The target is a PatG domain-containing protein from Gammaproteobacteria: MTMQIQQTVNNPVAPTITQRVLETLDESKSADISPPDQINYPPTQEYIYVVGHVNAHFPNLSVEKEFYQACVLTGVDVSSIKSVDDDVALAKLNQDAELNPLLFKGLGQPQNEYVAREMNWLLSNVDNNEVYTLITDSEDSMRQFVAALGLETQPVILIGQMMQDSRVLVSNLIPCDSTPVNKAHLESQNSNMKELVEEIRSLNNNNGIRNEDRALNYTLYNNSKVFSESYNLCFNPNPSGPNPNGYQLVNVEVVTDWSGDRLVSKMIFNYQGINTGAKQSWYSTVDVTGEYPFTLAEWKRFLPQY

The starting binder is a 70-residue miniprotein: MLELTFVFPEEEKEKMKEFKEEMIEFLEELLDDDEELIVLVDLFEDDDGEKYYIVDFFVVPTLEARRRAR

Here is the predicted structure of the unmutated complex.
Amino acid sequence: MTMQIQQTVNNPVAPTITQRVLETLDESKSADISPPDQINYPPTQEYIYVVGHVNAHFPNLSVEKEFYQACVLTGVDVSSIKSVDDDVALAKLNQDAELNPLLFKGLGQPQNEYVAREMNWLLSNVDNNEVYTLITDSEDSMRQFVAALGLETQPVILIGQMMQDSRVLVSNLIPCDSTPVNKAHLESQNSNMKELVEEIRSLNNNNGIRNEDRALNYTLYNNSKVFSESYNLCFNPNPSGPNPNGYQLVNVEVVTDWSGDRLVSKMIFNYQGINTGAKQSWYSTVDVTGEYPFTLAEWKRFLPQY
Amino acid sequence: MLELTFVFPEEEKEKMKEFKEEMIEFLEELLDDDEELIVLVDLFEDDDGEKYYIVDFFVVPTLEARRRAR
């Protein structure tokens, strides 16, 4: 049950939390994330659902030398990037855009996986800022890290949990191309749909640690109906209808509330008719209590129409 | 998953509360051990200034049940 059942007069209005389409930079930082209630050990209660790219750095010259030696022993051509001999050169090497393809090629060899375990693994957000240090407790997850280096320009979704030492224990990495939204909408040649997806997806420019951010990131890659219905409102209006020029998405409001021990985010998409000013709102609802979000309501009209 | 949505005019707040409690009691009798009930109540205002309560009920797997399924 919820505390709303036991109240008599002054409830049931939850505060509204508003975010705009094309929201940038913000404040996706941790301040709004609830701390863990009862921690003994590694985890905080801060879960991560973030879009970005996986990078790997040599932590020291010893690991860098070991990588090159392992590549020679396994017949991997490493001549594209020269080995380095001091920490300044190592720091520069770790920022070289050509490093990831070389690491993918070398660490992809089964004999070289032990070197992969010595690398310093990182997630870069969509602005290319390295925001998380990544750890894993499984061999299968380590293979996901190495595989992600081969994705070059394709981002991944990282699902994990913040540890008390500020590292992220990764549970899964999902290539964005494999997600329902990418499969449903970005394989088409419809330039208006591509533009719509890119505009709405700008909401994913966050670090995926706030519950609102996790709900939005999950929705932007897993709820294809958001995009198909937005496309119809914006670009496929009925020419004989009341809004023949279609609608414009004005903003997205996020309302997050507890129901018992479940944390639920409602994302409200607010549209306005072009030239008419008519308002229309639709929403999606996501449970963000645990590490893996899931959709409760995919797409519903927010205001009753009888 | 089961999803039910109901709408009440603002002036029917007490009827909404009674309905909510009756529906919770009914749905809880139907839950399996691996299910739990989520109840959401929102208040909103339409373009004409009329206010409504939206009451949603969801029957979902417990967090433990979802963890085991992954």

The site is a set of strands and adjoining loops near the target's C-terminus. It mixes hydrophobic residues, including V264, F294, L296 and F302, with positively charged R262, K266, K279 and K300. The binder meets it with three strands and its second helix, and initially pairs E36 with R262, D42 with K266, E3 with K300, and D56 with both K266 and K300. Residues numbered above 70 always belong to the target, and lower numbers belong to the binder unless stated otherwise. All structures and outcomes here are predictions, with no measured affinities behind them.

## Design 1: positions 47 and 53

Changing D to I at position 47 and Y to K at position 53 is computed to be unfavorable. In the starting design, loop residue D47 rests against K279, while Y53, on the third strand, has no consistent target contact. The mutant cannot be placed on the target with confidence. Isoleucine removes a negative charge beside a lysine, and losing the tyrosine might disturb the binder's own fold, but either mutation could be responsible. The starting design is kept.

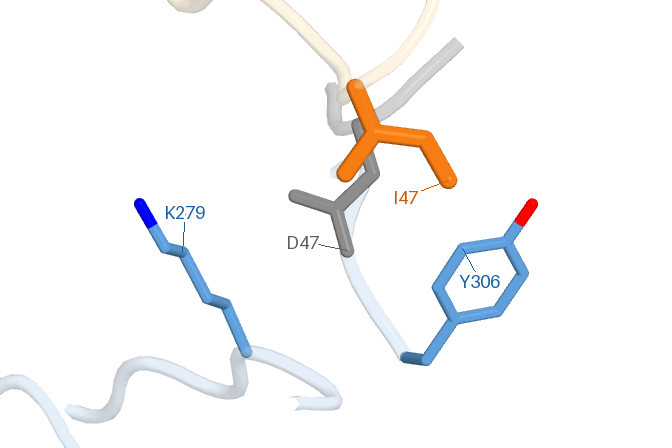
D to I at position 47 near target K279 and Y306, with the old side chain gray, the new one orange and target residues blue. In every panel, a dashed line is a polar contact in that particular model; a bond that most other predictions lack is treated as absent in the text.

## Design 2: position 42

With D to S at position 42, the design ranks worse than the start. On the second strand, the salt bridge to K266 becomes a hydrogen bond. The binder also shifts, and D56 loses its salt bridge to K300. A small neutral side chain may hold this spot less firmly, although size and charge change together here. D42 stays.

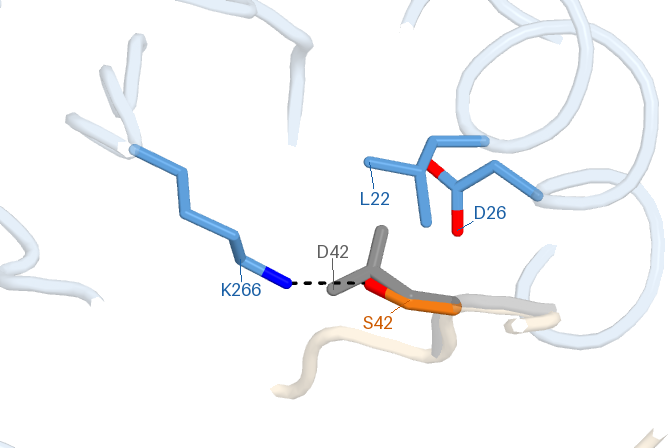
D to S at position 42 with target L22, D26 and K266, the old binder laid onto the new pose.

## Design 3: positions 3 and 45

E to P at position 3, together with E to Y at position 45, scores far below the start. E3 forms the first strand's salt bridge to K300, whereas E45 only grazes L303. No reliable pose emerges for the mutant. Proline lacks both the charge and the backbone NH that strands use for pairing, making it a plausible cause, though the tyrosine may contribute. Both mutations are dropped.

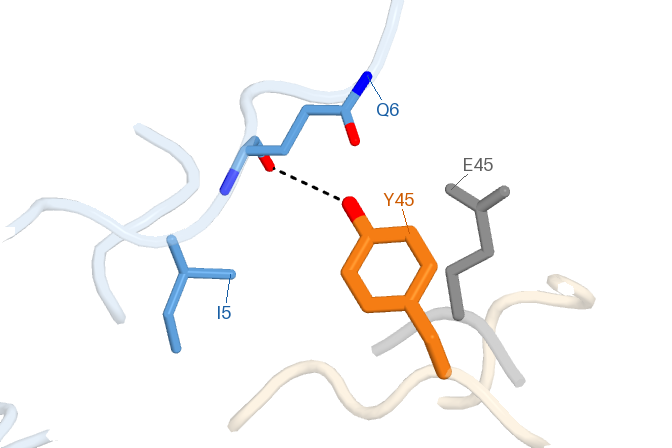
E to Y at position 45, with target I5 and Q6.

## Design 4: positions 39 and 58

Introducing V to D at position 39 and F to E at position 58 is predicted to be very harmful. Beforehand, V39 hydrogen bonds through its backbone to S259, and F58 lies against L296 and A297. Afterwards, the binder's placement is uncertain. Putting a carboxylate on that hydrophobic patch is probably costly, since burying a charge strips away its water, but the aspartate's share is unknown. The start remains the best design so far.

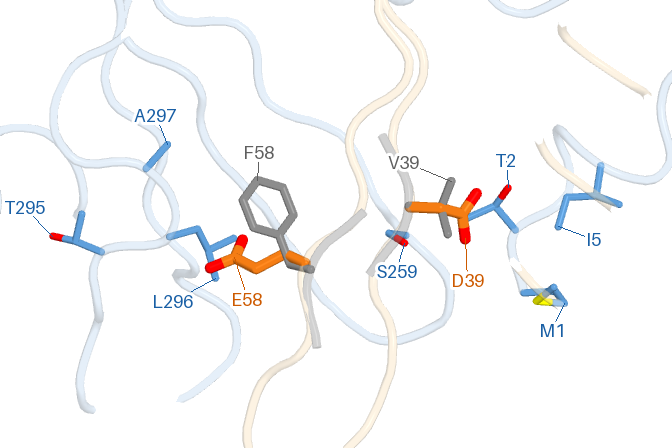
V to D at position 39 and F to E at position 58, laid onto the earlier pose, with target residues including S259, L296 and A297.

## Design 5: positions 7 and 39

Predicted binding is improved by V to S at position 7 and V to S at position 39. S7, on the first strand, keeps valine's contact with P304, touches Q305 and hydrogen bonds to its backbone. S39 retains the bond to S259, which uses the binder's backbone and so needs no particular side chain. Elsewhere, D42 settles against K266 and D56 gains a hydrogen bond to Y283. A small hydroxyl seems suited to the target's exposed loop backbone, although neither serine is tested alone. Both are carried forward.

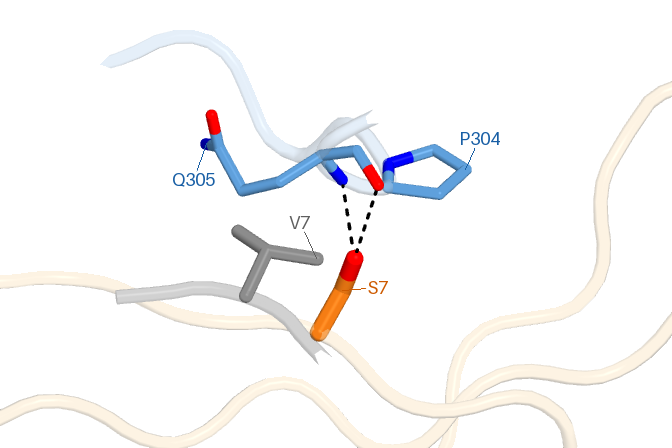
V to S at position 7, with target P304 and Q305.

## Design 6: position 52

Y to Q at position 52 ranks worse than the best design so far. The tyrosine, on the third strand, lies against P304, while glutamine finds no lasting partner. The binder shifts, S7 and F44 also lose P304, and S7's hydrogen bond to Q305 disappears. New contacts from E3 to target Q6 and from L4 to target I5 evidently do not compensate. Aromatic rings stack well on proline, so Y52 may steady this whole corner. It is retained.

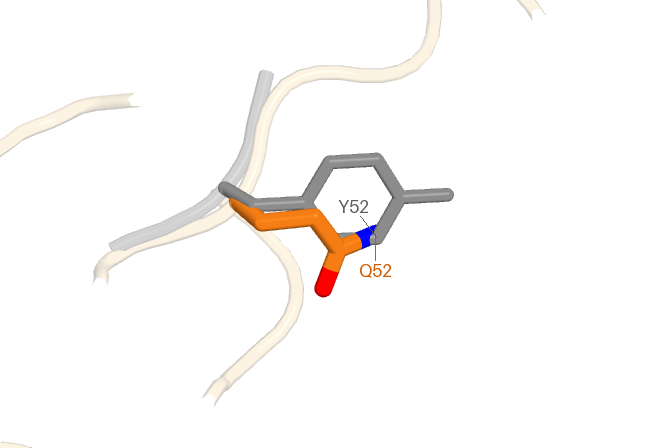
Y to Q at position 52, the old binder laid onto the new pose, with no target residue close enough to draw.

## Design 7: positions 3 and 36

The combination of E to Y at position 3 and E to K at position 36 is computed to be unfavorable. Y3 touches A297 and K300 and hydrogen bonds to Y283, but cannot keep the salt bridge to K300. K36 escapes glutamate's like-charge pairing with D261 and forms a salt bridge there, giving up the one to R262. In the shifted pose, the binder's first residues pair backbones with target Q4, Q6 and T8. The lost charge pairs may outweigh all these additions. Neither mutation is kept.

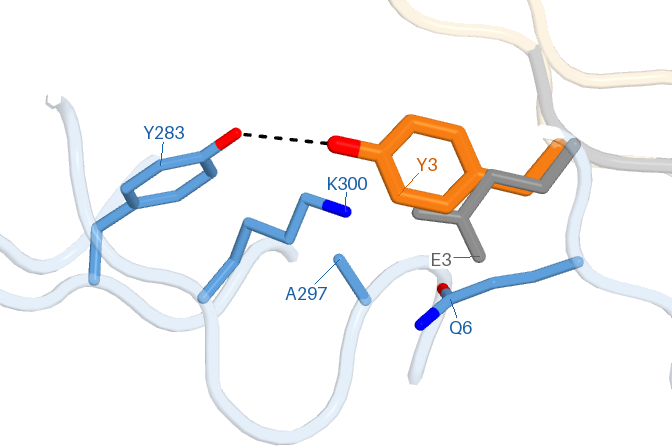
E to Y at position 3 with target Q6, Y283, A297 and K300, the old binder laid onto the new pose.

## Design 8: positions 40 and 47

With L to N at position 40 and D to E at position 47, predicted binding is reduced. L40, on the second strand, sits against V264, whereas asparagine only brushes it, S259 and K266. E47 reproduces aspartate's contacts, including a hydrogen bond to the K279 backbone. As the binder shifts, I38 loses V264 and F44 loses P304, though other contacts form. The likelier cause is the polar amide facing a hydrophobic valine. L40 and D47 stay.

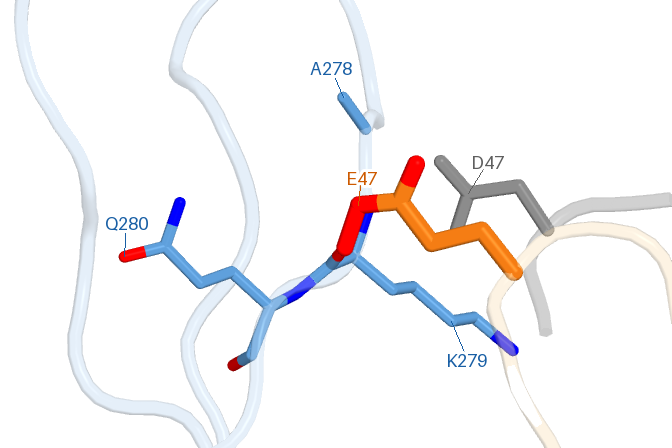
D to E at position 47, with target A278, K279 and Q280.

## Design 9: positions 44 and 47

F to H at position 44 and D to H at position 47 together score below the best design so far. On the second strand, H44 keeps phenylalanine's contact with F302 but loses P304. H47 gains Q280 and a hydrogen bond to R301 while giving up the bond to the K279 backbone. The pose changes, and the D56 bond to Y283 is among the losses. Histidine may be too polar for position 44, or position 47 may miss its acid. Both mutations are discarded.

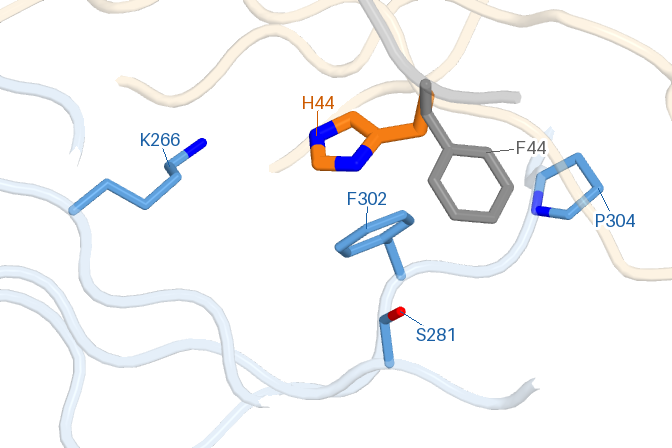
F to H at position 44, with target K266, S281, F302 and P304.

## Design 10: position 3

On its own, E to D at position 3 ranks better. The shorter acid preserves the salt bridge to K300 while packing less against it, and V60 gains contact with L296. Aspartate may hold the charge pair with less flexibility, but these small differences do not clearly explain the gain. D3 joins the two serines in the best design so far.

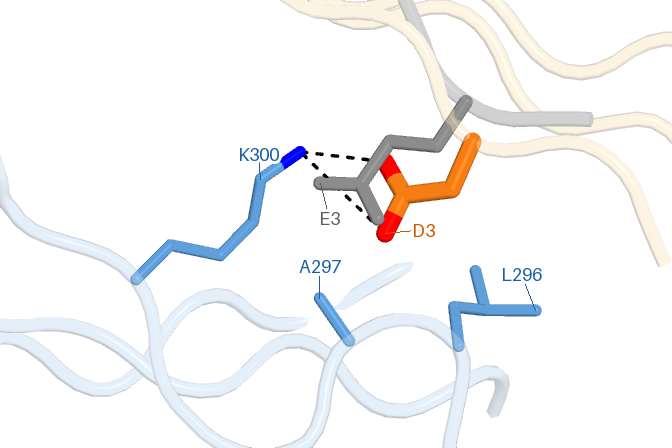
E to D at position 3, with target L296, A297 and K300.

## Design 11: positions 42, 43 and 65

Together, D to T at position 42, L to I at position 43 and A to E at position 65 are predicted to be helpful. T42 trades the K266 salt bridge for a hydrogen bond, still touches K266 and F302, and adds V255. Position 43 only skims F302 either way, and helix position 65 has no regular target contact before or after. Nearby, L40 exchanges V264 for K266.

Serine also hydrogen bonds to K266, yet ranks worse in design 2, so threonine's extra methyl may matter, and it suits a strand too. The accompanying mutations prevent a firm attribution. All three are carried forward.

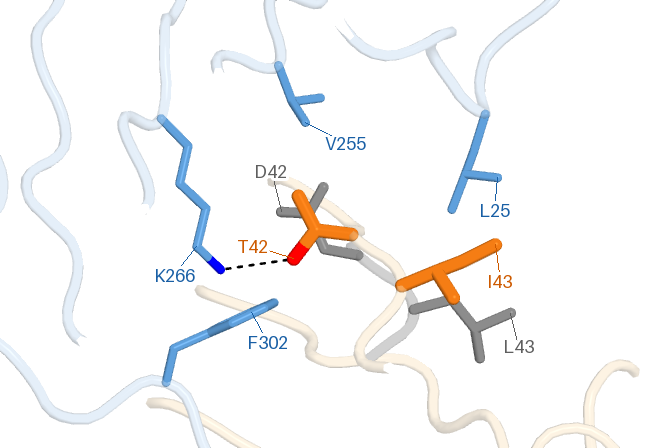
D to T at position 42 and L to I at position 43, with target L25, V255, K266 and F302.

## Design 12: position 52

In this new background, Y to Q at position 52 is computed to be unfavorable. Tyrosine now covers both P304 and Y306, and glutamine holds neither. S7 and F44 again lose P304, and T42 loses F302. R66 gains a salt bridge to D287 but also approaches the like-charged R262. The repeated result strengthens the inference that the ring supports its neighbors' contacts. Y52 stays.

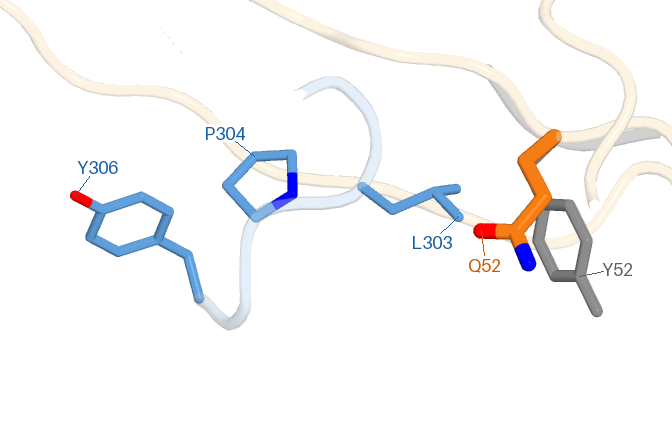
Y to Q at position 52, with target L303, P304 and Y306.

## Design 13: position 54

I to S at position 54 leaves predicted binding essentially unchanged. Serine still touches F302 from the third strand, although T5 loses a hydrogen bond to Y283, S7 loses P304 and Y52 loses Y306. Isoleucine's bulk appears dispensable here, perhaps because other side chains also cover F302. With no gain, I54 is retained.

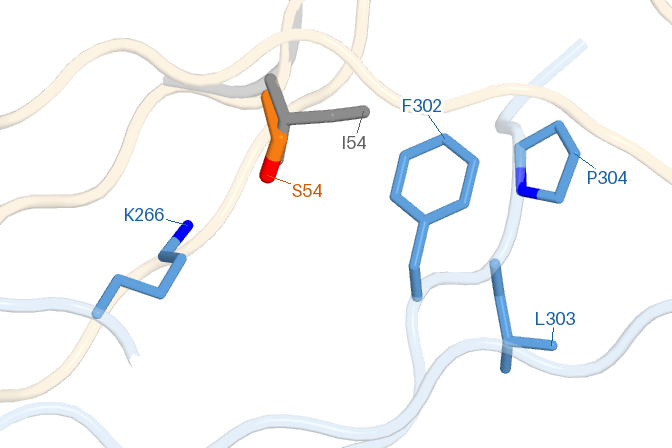
I to S at position 54, with target K266, F302, L303 and P304.

## Design 14: positions 3 and 41

D to I at position 3 with V to L at position 41 ranks far worse. I3 still touches K300 but cannot form a salt bridge, and L41 lacks valine's contact with target L25. The binder moves, breaking the T5 hydrogen bond to K300 and separating F58 from A297. Every design without an acid at position 3 has fared worse, which suggests the charge matters, although each carries a second mutation. D3 and V41 remain.

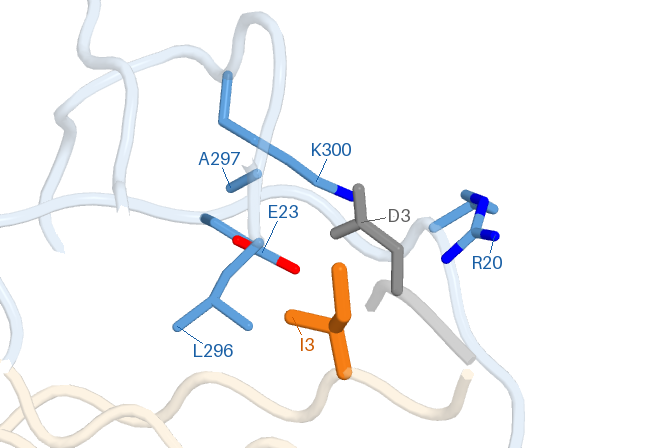
D to I at position 3, with target R20, E23, L296, A297 and K300.

## Design 15: positions 40 and 44

L to M at position 40 and F to M at position 44 score above the best design so far. Where leucine touches K266, M40 also reaches V255 and V264. M44 keeps F302 and exchanges L303 and P304 for I268 and Y283. The pose adjusts: E45 bonds through its backbone to K279, D46 meets P304 and D47 meets A278, while T42 loses F302 and T5 loses Y283. Flexible, nonpolar methionines may fit the target's strands more closely than the earlier side chains, including polar N40 and H44. Both are kept, with their separate contributions unknown.

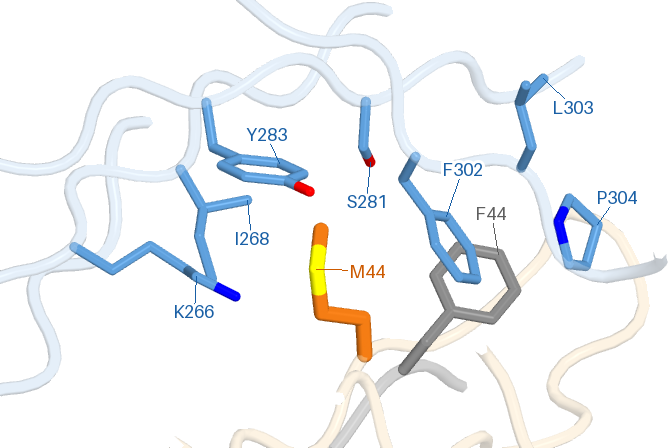
F to M at position 44, with target residues including I268, Y283, F302 and P304.

## Design 16: positions 36 and 56

E to T at position 36 and D to E at position 56 are predicted to be harmless, ranking about level with the best design so far. T36 hardly reaches R262, shedding both that salt bridge and the like-charge pairing with D261. E56 preserves the salt bridge to K266 and adds contact with Y283, and the pose shifts. Gains and losses may simply cancel. Neither mutation is adopted.

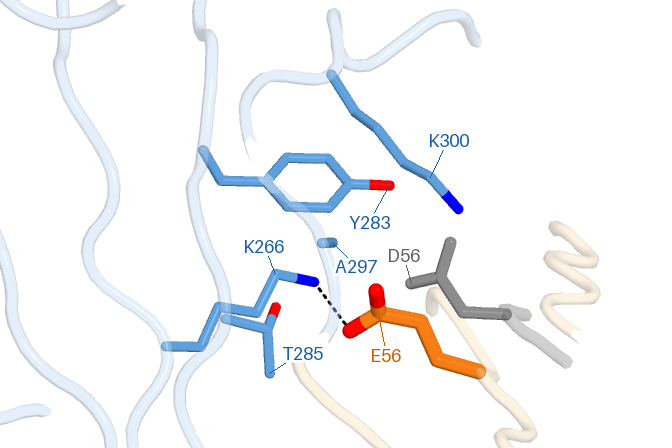
D to E at position 56, with target K266, Y283, T285, A297 and K300.

## The final design

Design 15 is the best overall: MLDLTFSFPEEEKEKMKEFKEEMIEFLEELLDDDEELISMVTIMEDDDGEKYYIVDFFVVPTLEERRRAR

It carries D3, S7, S39, M40, T42, I43, M44 and E65. It ranks far better than the start, and its interface is predicted with confidence.

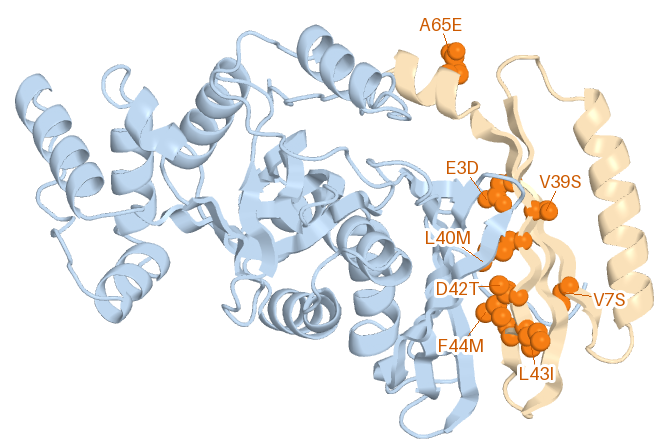
The final complex, with the target pale blue, the binder pale orange and side chains that differ from the start as orange spheres.

## What this target wants

The predictions favor nonpolar side chains on the target's strands, with acids facing its lysines. The clearest preferences, from single mutations, are aspartate over glutamate at position 3, facing K300, and tyrosine over glutamine at position 52, against P304.

Combined mutations support methionines at positions 40 and 44, covering V255, V264, I268, Y283 and F302, and threonine at position 42, hydrogen bonding to K266. They also support serine at position 7 beside the loop backbone, and keeping F58 on L296 and A297. An acid at position 56 pairs with K266 throughout the best designs, and D47 stays beside K279. Position 39 binds through its backbone and accepts serine, while positions 36 and 54 appear tolerant. I38, V60, P61, L63, R66 and R70 complete the interface but are untested.

The changes to avoid, on these predictions, are removing the acid at position 3 or the ring at 52, shrinking 42 to serine, and placing polar or charged side chains at 40, 44 or 58, though those last changes are only tested alongside others. New contacts with the target's N-terminal segment are no sign of progress, since the designs that gain them rank worse.